User: The target is the mRNA interferase MazF from Actinomycetes: MTGDYGYSRGEVFRIKAPRDQRGHEQDGTRYAVIVQANHLLSLSTVLVAPTSTSSRETDFRPEVEVRGKTTRVLVEQTRAVDPGRLGESVGWLTGPEMAAVDQALKDVLGLP

The starting antibody Fv, with heavy (HC) and light (LC) chains each numbered sequentially, is: VH: QVQLQESGPGLVKPSETLSLTCTVSGFSVSRSSWHWVRQAPGKGLEWLGVIFGGGDTKYNTPFTSRLTISVDTSKNQFSLKLSSVTAADTAVYYCARDSGGTFAHWGQGTLVTVSS VL: EIVLTQSPDFQSVTPKEKVTITCRASQSVGLDLHWYQQKPDQSPKLLIKHATTLESGIPSRFSGSGSGTDFTLTINSLEAEDAATYYCQQNSNFPLTFGQGTKLEIK

Predicted complex (target, then binder):
Amino acid sequence: MTGDYGYSRGEVFRIKAPRDQRGHEQDGTRYAVIVQANHLLSLSTVLVAPTSTSSRETDFRPEVEVRGKTTRVLVEQTRAVDPGRLGESVGWLTGPEMAAVDQALKDVLGLP
Amino acid sequence: QVQLQESGPGLVKPSETLSLTCTVSGFSVSRSSWHWVRQAPGKGLEWLGVIFGGGDTKYNTPFTSRLTISVDTSKNQFSLKLSSVTAADTAVYYCARDSGGTFAHWGQGTLVTVSS
Amino acid sequence: EIVLTQSPDFQSVTPKEKVTITCRASQSVGLDLHWYQQKPDQSPKLLIKHATTLESGIPSRFSGSGSGTDFTLTINSLEAEDAATYYCQQNSNFPLTFGQGTKLEIK
């Protein structure tokens, strides 16, 4: 049985923030978009791009709506996380939003 | 394996509230998005709305004033209430789990008839 | 709201024939177009996701193509069990919408 890992590309999750050595929650980023290809979701980690409402506007940070608030996807901060860090599902990006994320990912990774 | 099952009264009087519950097994309601879809007899599928695991909702435009979708995490259920029903609300009601914008998991459907 | 228009509404077909069903969107949905099969008194069953990707467990005689506004579901060699109603669905924008359905019958 393959296919249902509890998350899909384009889905937005609350990310359980990593704690520093003193147990303090890191500031600034609370949600992330799954950007890993759906056929690769069986891997032990999952690639996510965080969002931030306080980020500087740039051409490679697409504007999206999460929980009714305008935010930006920080594609240059895409990272692998343990799936256990995925909290509640809070939505998914629309087709146009995910297309903008796809283009931004190509840009920051230097892909044609 | 994720399973969904609708439950609720099969007959509702006009002007009253239609109330249905979807019981989910094999997956936490907080970790996904959950939809209601209906189908009037002999007609096509009509999307009603969604509740995200975090509690936010979006409703199809005709239903924004009458529809409430809610979640009960302690029972792993989500629910539909549709107020002020008429005969036009007679349909089979389905609950479904969203996976990447598609519905791979559906309940069996429950017929609700609005009649005096 | 994105309107999905299917063609034809109804088709009577002979087993082993190739069947083509189309879905046209009123505005671009990219690849966010999905296909379902529904038999009488059953829940819809996902066949094709994201325009072209076959769902696990679905026979390879089913295929999907298209992007943007024009999409096609193809059944390459119709089996008797394929008699059903077929729906396209988009999730590019809210509200989610379905096509009106295409009913296939066996001659």

Advisor: All structures and binding effects here are computed, not measured.

User: The first candidate combines HC R31E, G54N and D56N. HC R31 grazes several target residues, including E11 and L86; G54 hydrogen-bonds through its backbone to target R67 and S89; and D56 forms a salt bridge with that arginine. Do these mutations improve binding?

Advisor: No, predicted binding is much worse, with no reliable pose. Losing the salt bridge and placing an acid near target E11 could both contribute.

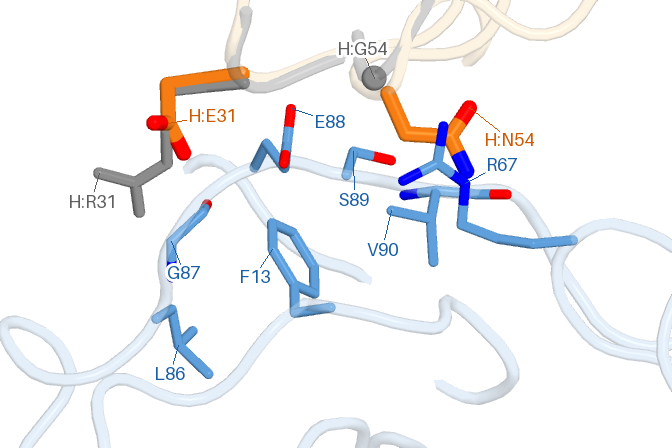
HC R31E and G54N are overlaid on the baseline pose, with old side chains gray, new ones orange, and target residues, including R67 and S89, blue. Dashes in these pictures mark polar contacts in a single prediction; some don't hold up in repeat predictions, and the text doesn't count them.

User: HC S32, in CDR-H1, lightly touches target E11 and S89. How would you describe the impact of HC S32N?

Advisor: Negative, the prediction suggests. No dependable pose emerges, but asparagine may be too bulky here.

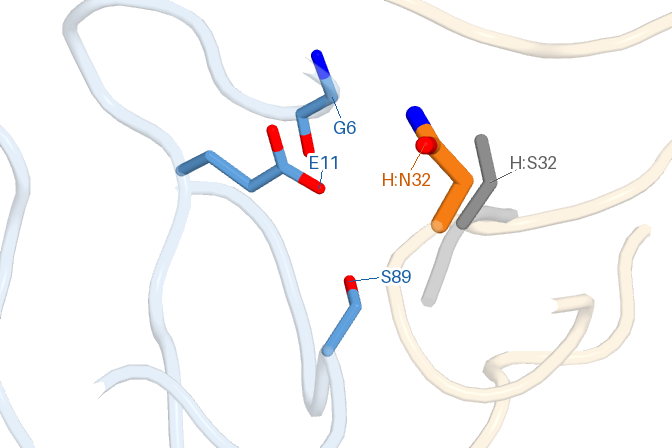
HC S32N is shown beside target G6, E11 and S89.

User: Is binding preserved with HC R31D alone, replacing the arginine that skims target E11 and L86?

Advisor: No, it is predicted to fall sharply. The binding mode is uncertain, though the new negative charge may be repelled by target E11 and E88.

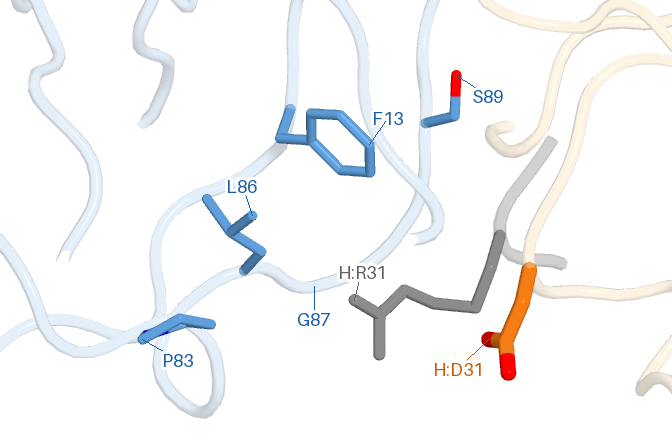
HC R31D is overlaid on the baseline pose near target F13, P83 and L86.

User: Give a verdict on HC S32E, at the serine next to target E11 and S89: tighter, looser or the same?

Advisor: Much looser, as modelled, and without a convincing pose. Glutamate probably adds charge repulsion to the crowding suspected with asparagine.

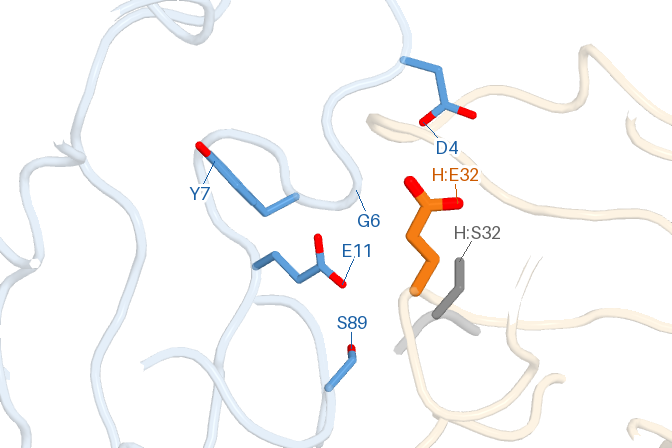
HC S32E appears with target D4, E11 and S89.

User: HC S33 brushes target S89 and W92. How should HC S33T rank against the baseline?

Advisor: Far below it in predicted binding. There is no trustworthy pose to explain why, though the site may lack room for a branched side chain.

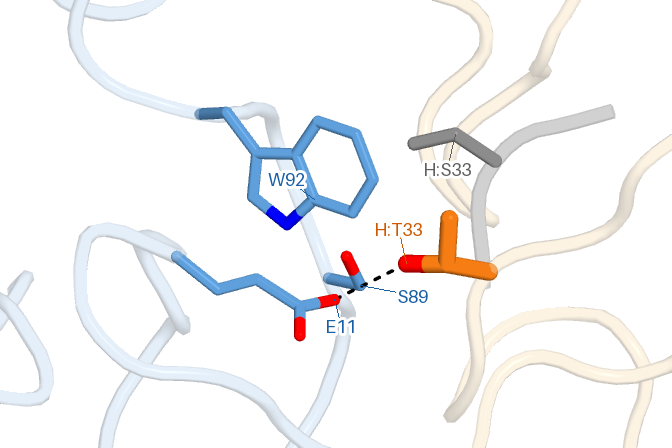
HC S33T is shown near target E11, S89 and W92.

User: Take HC S33H, F52Y and D56N together. HC S33 borders target W92, F52 rests against target V90, G91 and W92, and D56 pairs with target R67. Harmful or helpful?

Advisor: Very harmful, by prediction, leaving no settled pose. Crowding near target W92 and loss of the charge pair are both plausible causes.

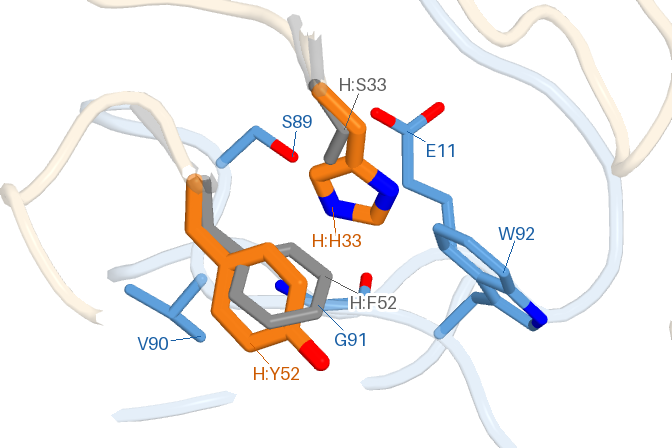
HC F52Y and S33H are overlaid on the baseline pose by target V90, G91 and W92.

User: Next are HC S32H, H35V and G53E. HC S32 grazes target E11, H35 lies against target W92, and G53 shares a backbone hydrogen bond with target S89. Does this candidate improve binding?

Advisor: No, computed binding is far worse, and the antibody cannot be placed reliably. Valine may leave target W92 less covered, while the larger residues may obstruct the approach to target S89.

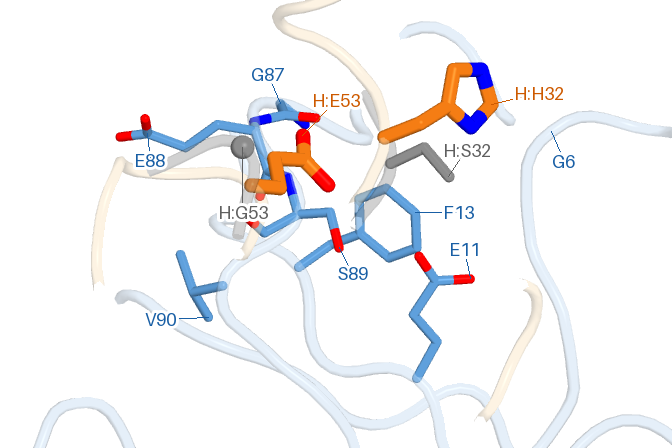
HC G53E and S32H are overlaid on the baseline pose near target E11, E88 and S89.

User: What is the impact of HC R31Y, F52T and S99H? HC R31 skims the region around target G87, F52 covers target V90 through W92, and S99 just reaches target S8.

Advisor: Negligible, according to the prediction, so the starting design remains the baseline. HC Y31 leans on target G87, HC T52 hydrogen-bonds to the target S89 backbone and contacts target W92, and HC H99 bonds to the target Y5 backbone. Elsewhere, HC S33 gains a bond to target E11, while HC S30 and G53 lose theirs to target S89. Gains and losses may cancel.

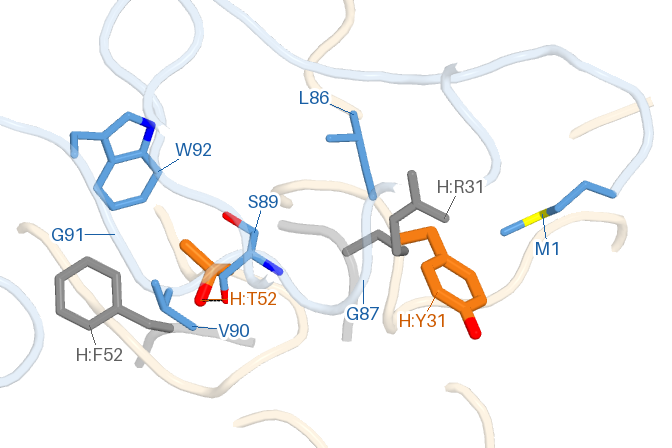
HC R31Y and F52T appear with target G87, S89 and W92.

User: HC D56W replaces the CDR-H2 aspartate paired with target R67. Is binding preserved?

Advisor: No, it is expected to drop steeply, and no credible pose remains. Tryptophan cannot form the salt bridge, and its bulk may compound the loss.

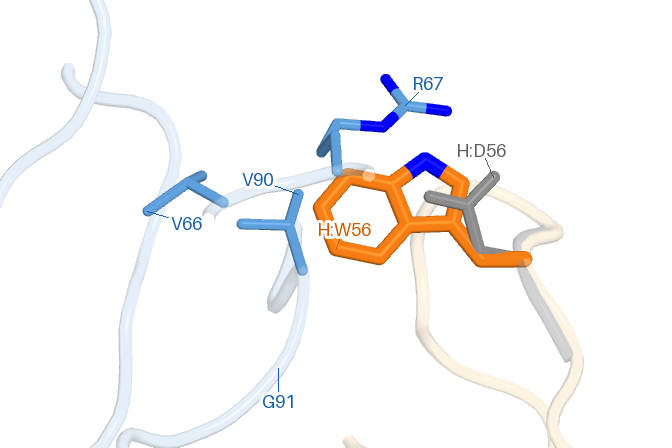
HC D56W is overlaid on the baseline pose beside target V66, R67 and V90.

User: HC S30 and LC S92 make backbone hydrogen bonds with target S89 and G95, respectively. Is HC S30Q with LC S92W tighter, looser or the same?

Advisor: Much tighter in the prediction, making this the new baseline. Both backbone bonds persist, LC W92 lies against target G95 and P96, and LC L96 now contacts target W92. Glycine and proline offer a good surface for a flat ring, which may explain the gain, although the mutations are not tested separately.

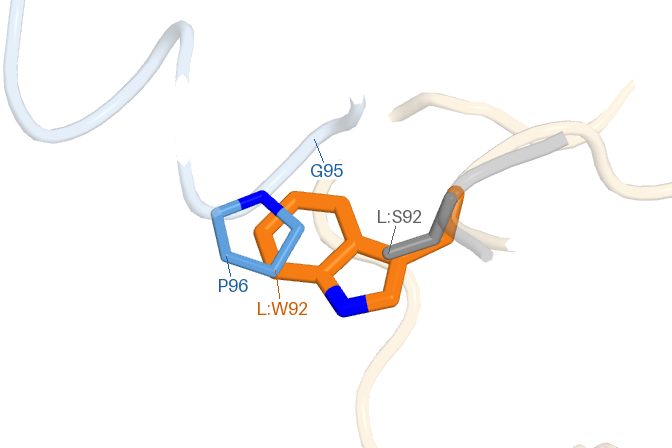
LC S92W is shown with target G95 and P96.

User: In this baseline, HC D98 in CDR-H3 both hydrogen-bonds to and presses against target W92. Where does HC D98T rank?

Advisor: Above the baseline in predicted binding, so it is carried forward. Threonine keeps the packing without the hydrogen bond, and the HC G54 backbone regains its bond to target R67. A neutral residue is probably easier to bury beside tryptophan than a carboxylate.

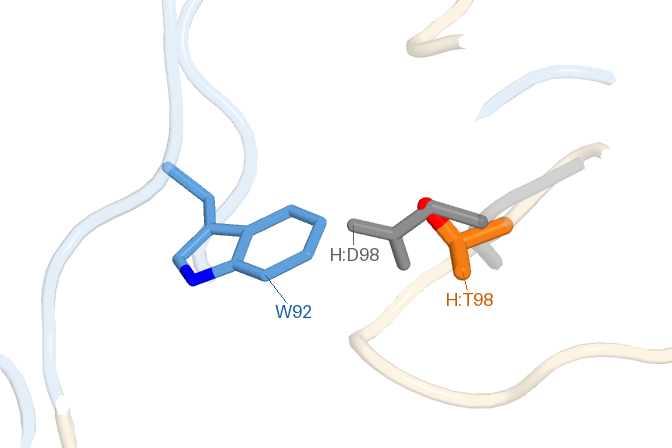
HC D98T appears beside target W92.

User: HC R31 now bonds to the target L86 backbone, while LC W92 covers target G95 and P96. Is HC R31D with LC W92S harmful or helpful?

Advisor: Strongly harmful, as computed. HC D31 only grazes target E88 and S89, and LC S92 retains the backbone bond but loses the packing. Both probably cost something, with the acid again facing an acidic patch.

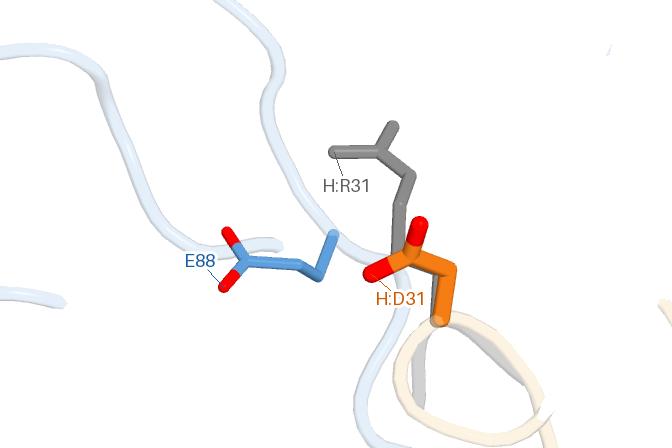
HC R31D is shown near target E88, with the baseline antibody overlaid on the new pose.

User: Does HC S33A, trimming the serine that brushes target S89 and W92, improve binding?

Advisor: No, it is predicted to be roughly neutral, and serine stays. Alanine lightly touches target E11 and S89, while HC S32, S99 and G100 gain bonds to the target backbone at G6 and Y7. Given the threonine result, small size seems to matter more than the hydroxyl.

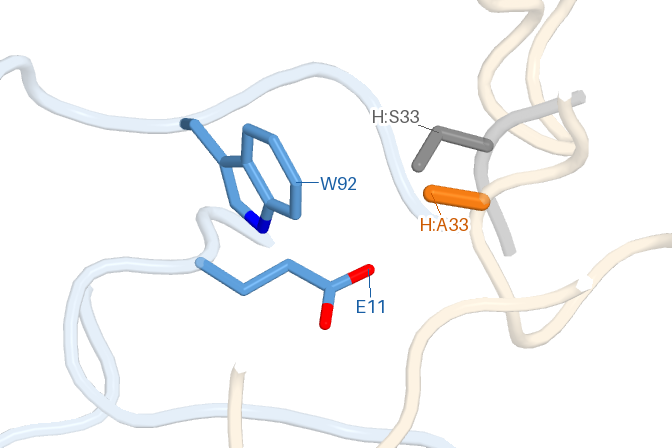
HC S33A appears with target E11 and W92.

User: HC R31 bonds to target L86, and the HC G54 backbone to target R67 and S89. How would you describe the impact of HC R31W with G54R?

Advisor: Strongly negative, in the model. HC W31 rests on target G87 but loses the bond to L86. HC R54 contacts target R67, E88 and V90, bringing two arginines together, and HC T98 loses its packing against target W92. Repulsion and lost hydrogen bonds likely outweigh the added contact.

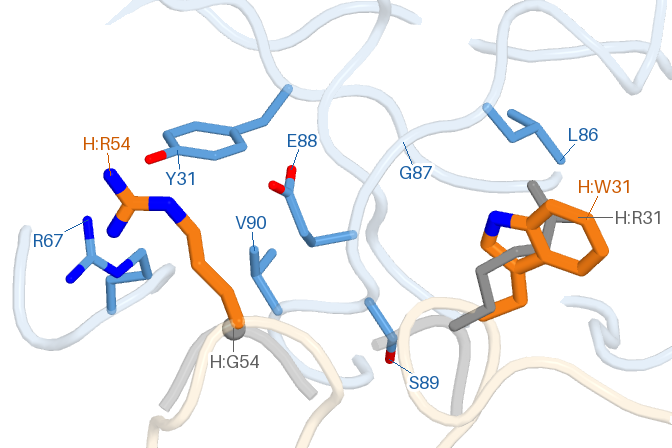
HC G54R and R31W are shown among target R67, G87, E88 and V90.

User: LC F94 and L96, in CDR-L3, both sit against target W92. Is binding preserved with LC F94Q and L96V?

Advisor: No, predicted binding is reduced. LC Q94 scarcely reaches that tryptophan, and LC V96 makes no consistent contact. A polar residue and a shorter one probably enclose the ring less well.

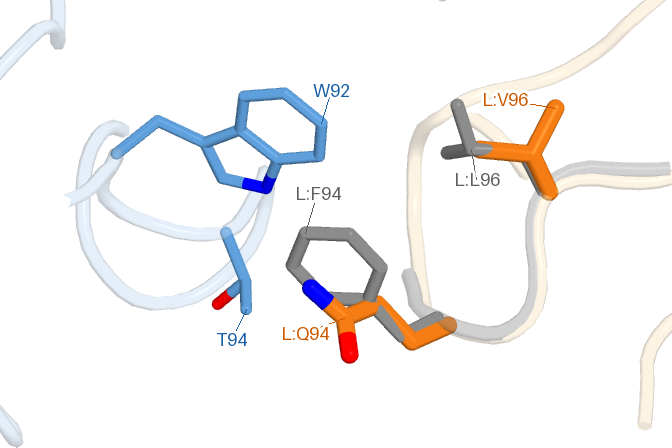
LC F94Q and L96V appear near target W92 and T94.

User: Consider HC Q30S, HC T102A and LC L31T. HC Q30 shares a backbone bond with target S89, while the other two have no steady contact. Tighter, looser or the same?

Advisor: Tighter, by prediction, and all three enter the baseline. HC S30 keeps the backbone bond, HC A102 and LC T31 still lack persistent contacts, and the HC G100 backbone gains a bond to target S8. The mutated residues' contacts do not explain the gain, though an indirect effect on loop shape is possible.

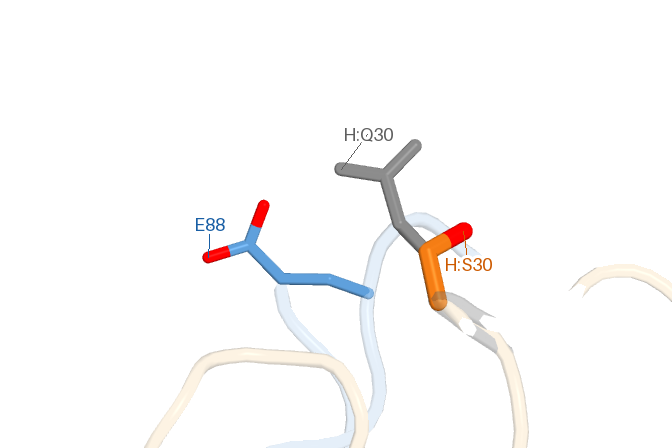
HC Q30S is shown beside target E88.

User: HC R97 forms a salt bridge with target D4, and LC W92 bonds to target G95 while covering G95 and P96. How does HC R97K with LC W92M rank?

Advisor: Far below the baseline in modelled binding. HC K97 loses the bridge and merely skims target G6, while LC M92 hardly meets target G95. HC H35 and T98 also lose their packing against target W92, despite new contacts elsewhere. Lysine may lack arginine's reach, and methionine the ring's broad face, but their shares cannot be separated.

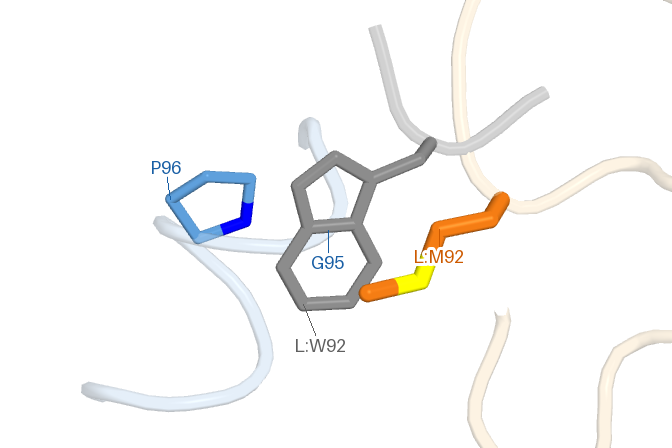
LC W92M appears with target G95 and P96.

User: Which candidate is best overall?

Advisor: The one carrying HC D98T, HC T102A, LC L31T and LC S92W, with HC S30 restored. It has a confidently modelled interface and is predicted to bind far better than the start: VH: QVQLQESGPGLVKPSETLSLTCTVSGFSVSRSSWHWVRQAPGKGLEWLGVIFGGGDTKYNTPFTSRLTISVDTSKNQFSLKLSSVTAADTAVYYCARTSGGAFAHWGQGTLVTVSS VL: EIVLTQSPDFQSVTPKEKVTITCRASQSVGTDLHWYQQKPDQSPKLLIKHATTLESGIPSRFSGSGSGTDFTLTINSLEAEDAATYYCQQNWNFPLTFGQGTKLEIK

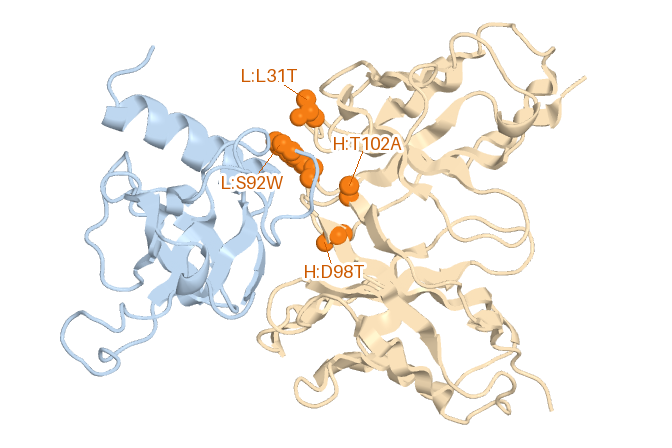
The whole final complex shows the target in pale blue and the antibody in pale orange, with side chains that differ from the start as orange spheres.

User: What does this target want from a binder?

Advisor: The predictions favor surrounding target W92 with aromatic or uncharged side chains: HC H35, F52 and T98, and LC F94 and L96. They also favor a broad ring at LC 92 against target G95 and P96, though that evidence comes from combined mutations.

Complementary charges flank this core, with HC D56 meeting target R67 and HC R97 meeting target D4. HC R31 bonds to the target L86 backbone, and the backbones of HC S30 and G54 hold target S89.

The predictions argue against acids at HC 31 or 32, residues larger than serine at HC 32 or 33, and giving up the aspartate at HC 56. Less directly, they discourage replacing HC G54 or R97, or thinning the light chain's hydrophobic cover over target W92.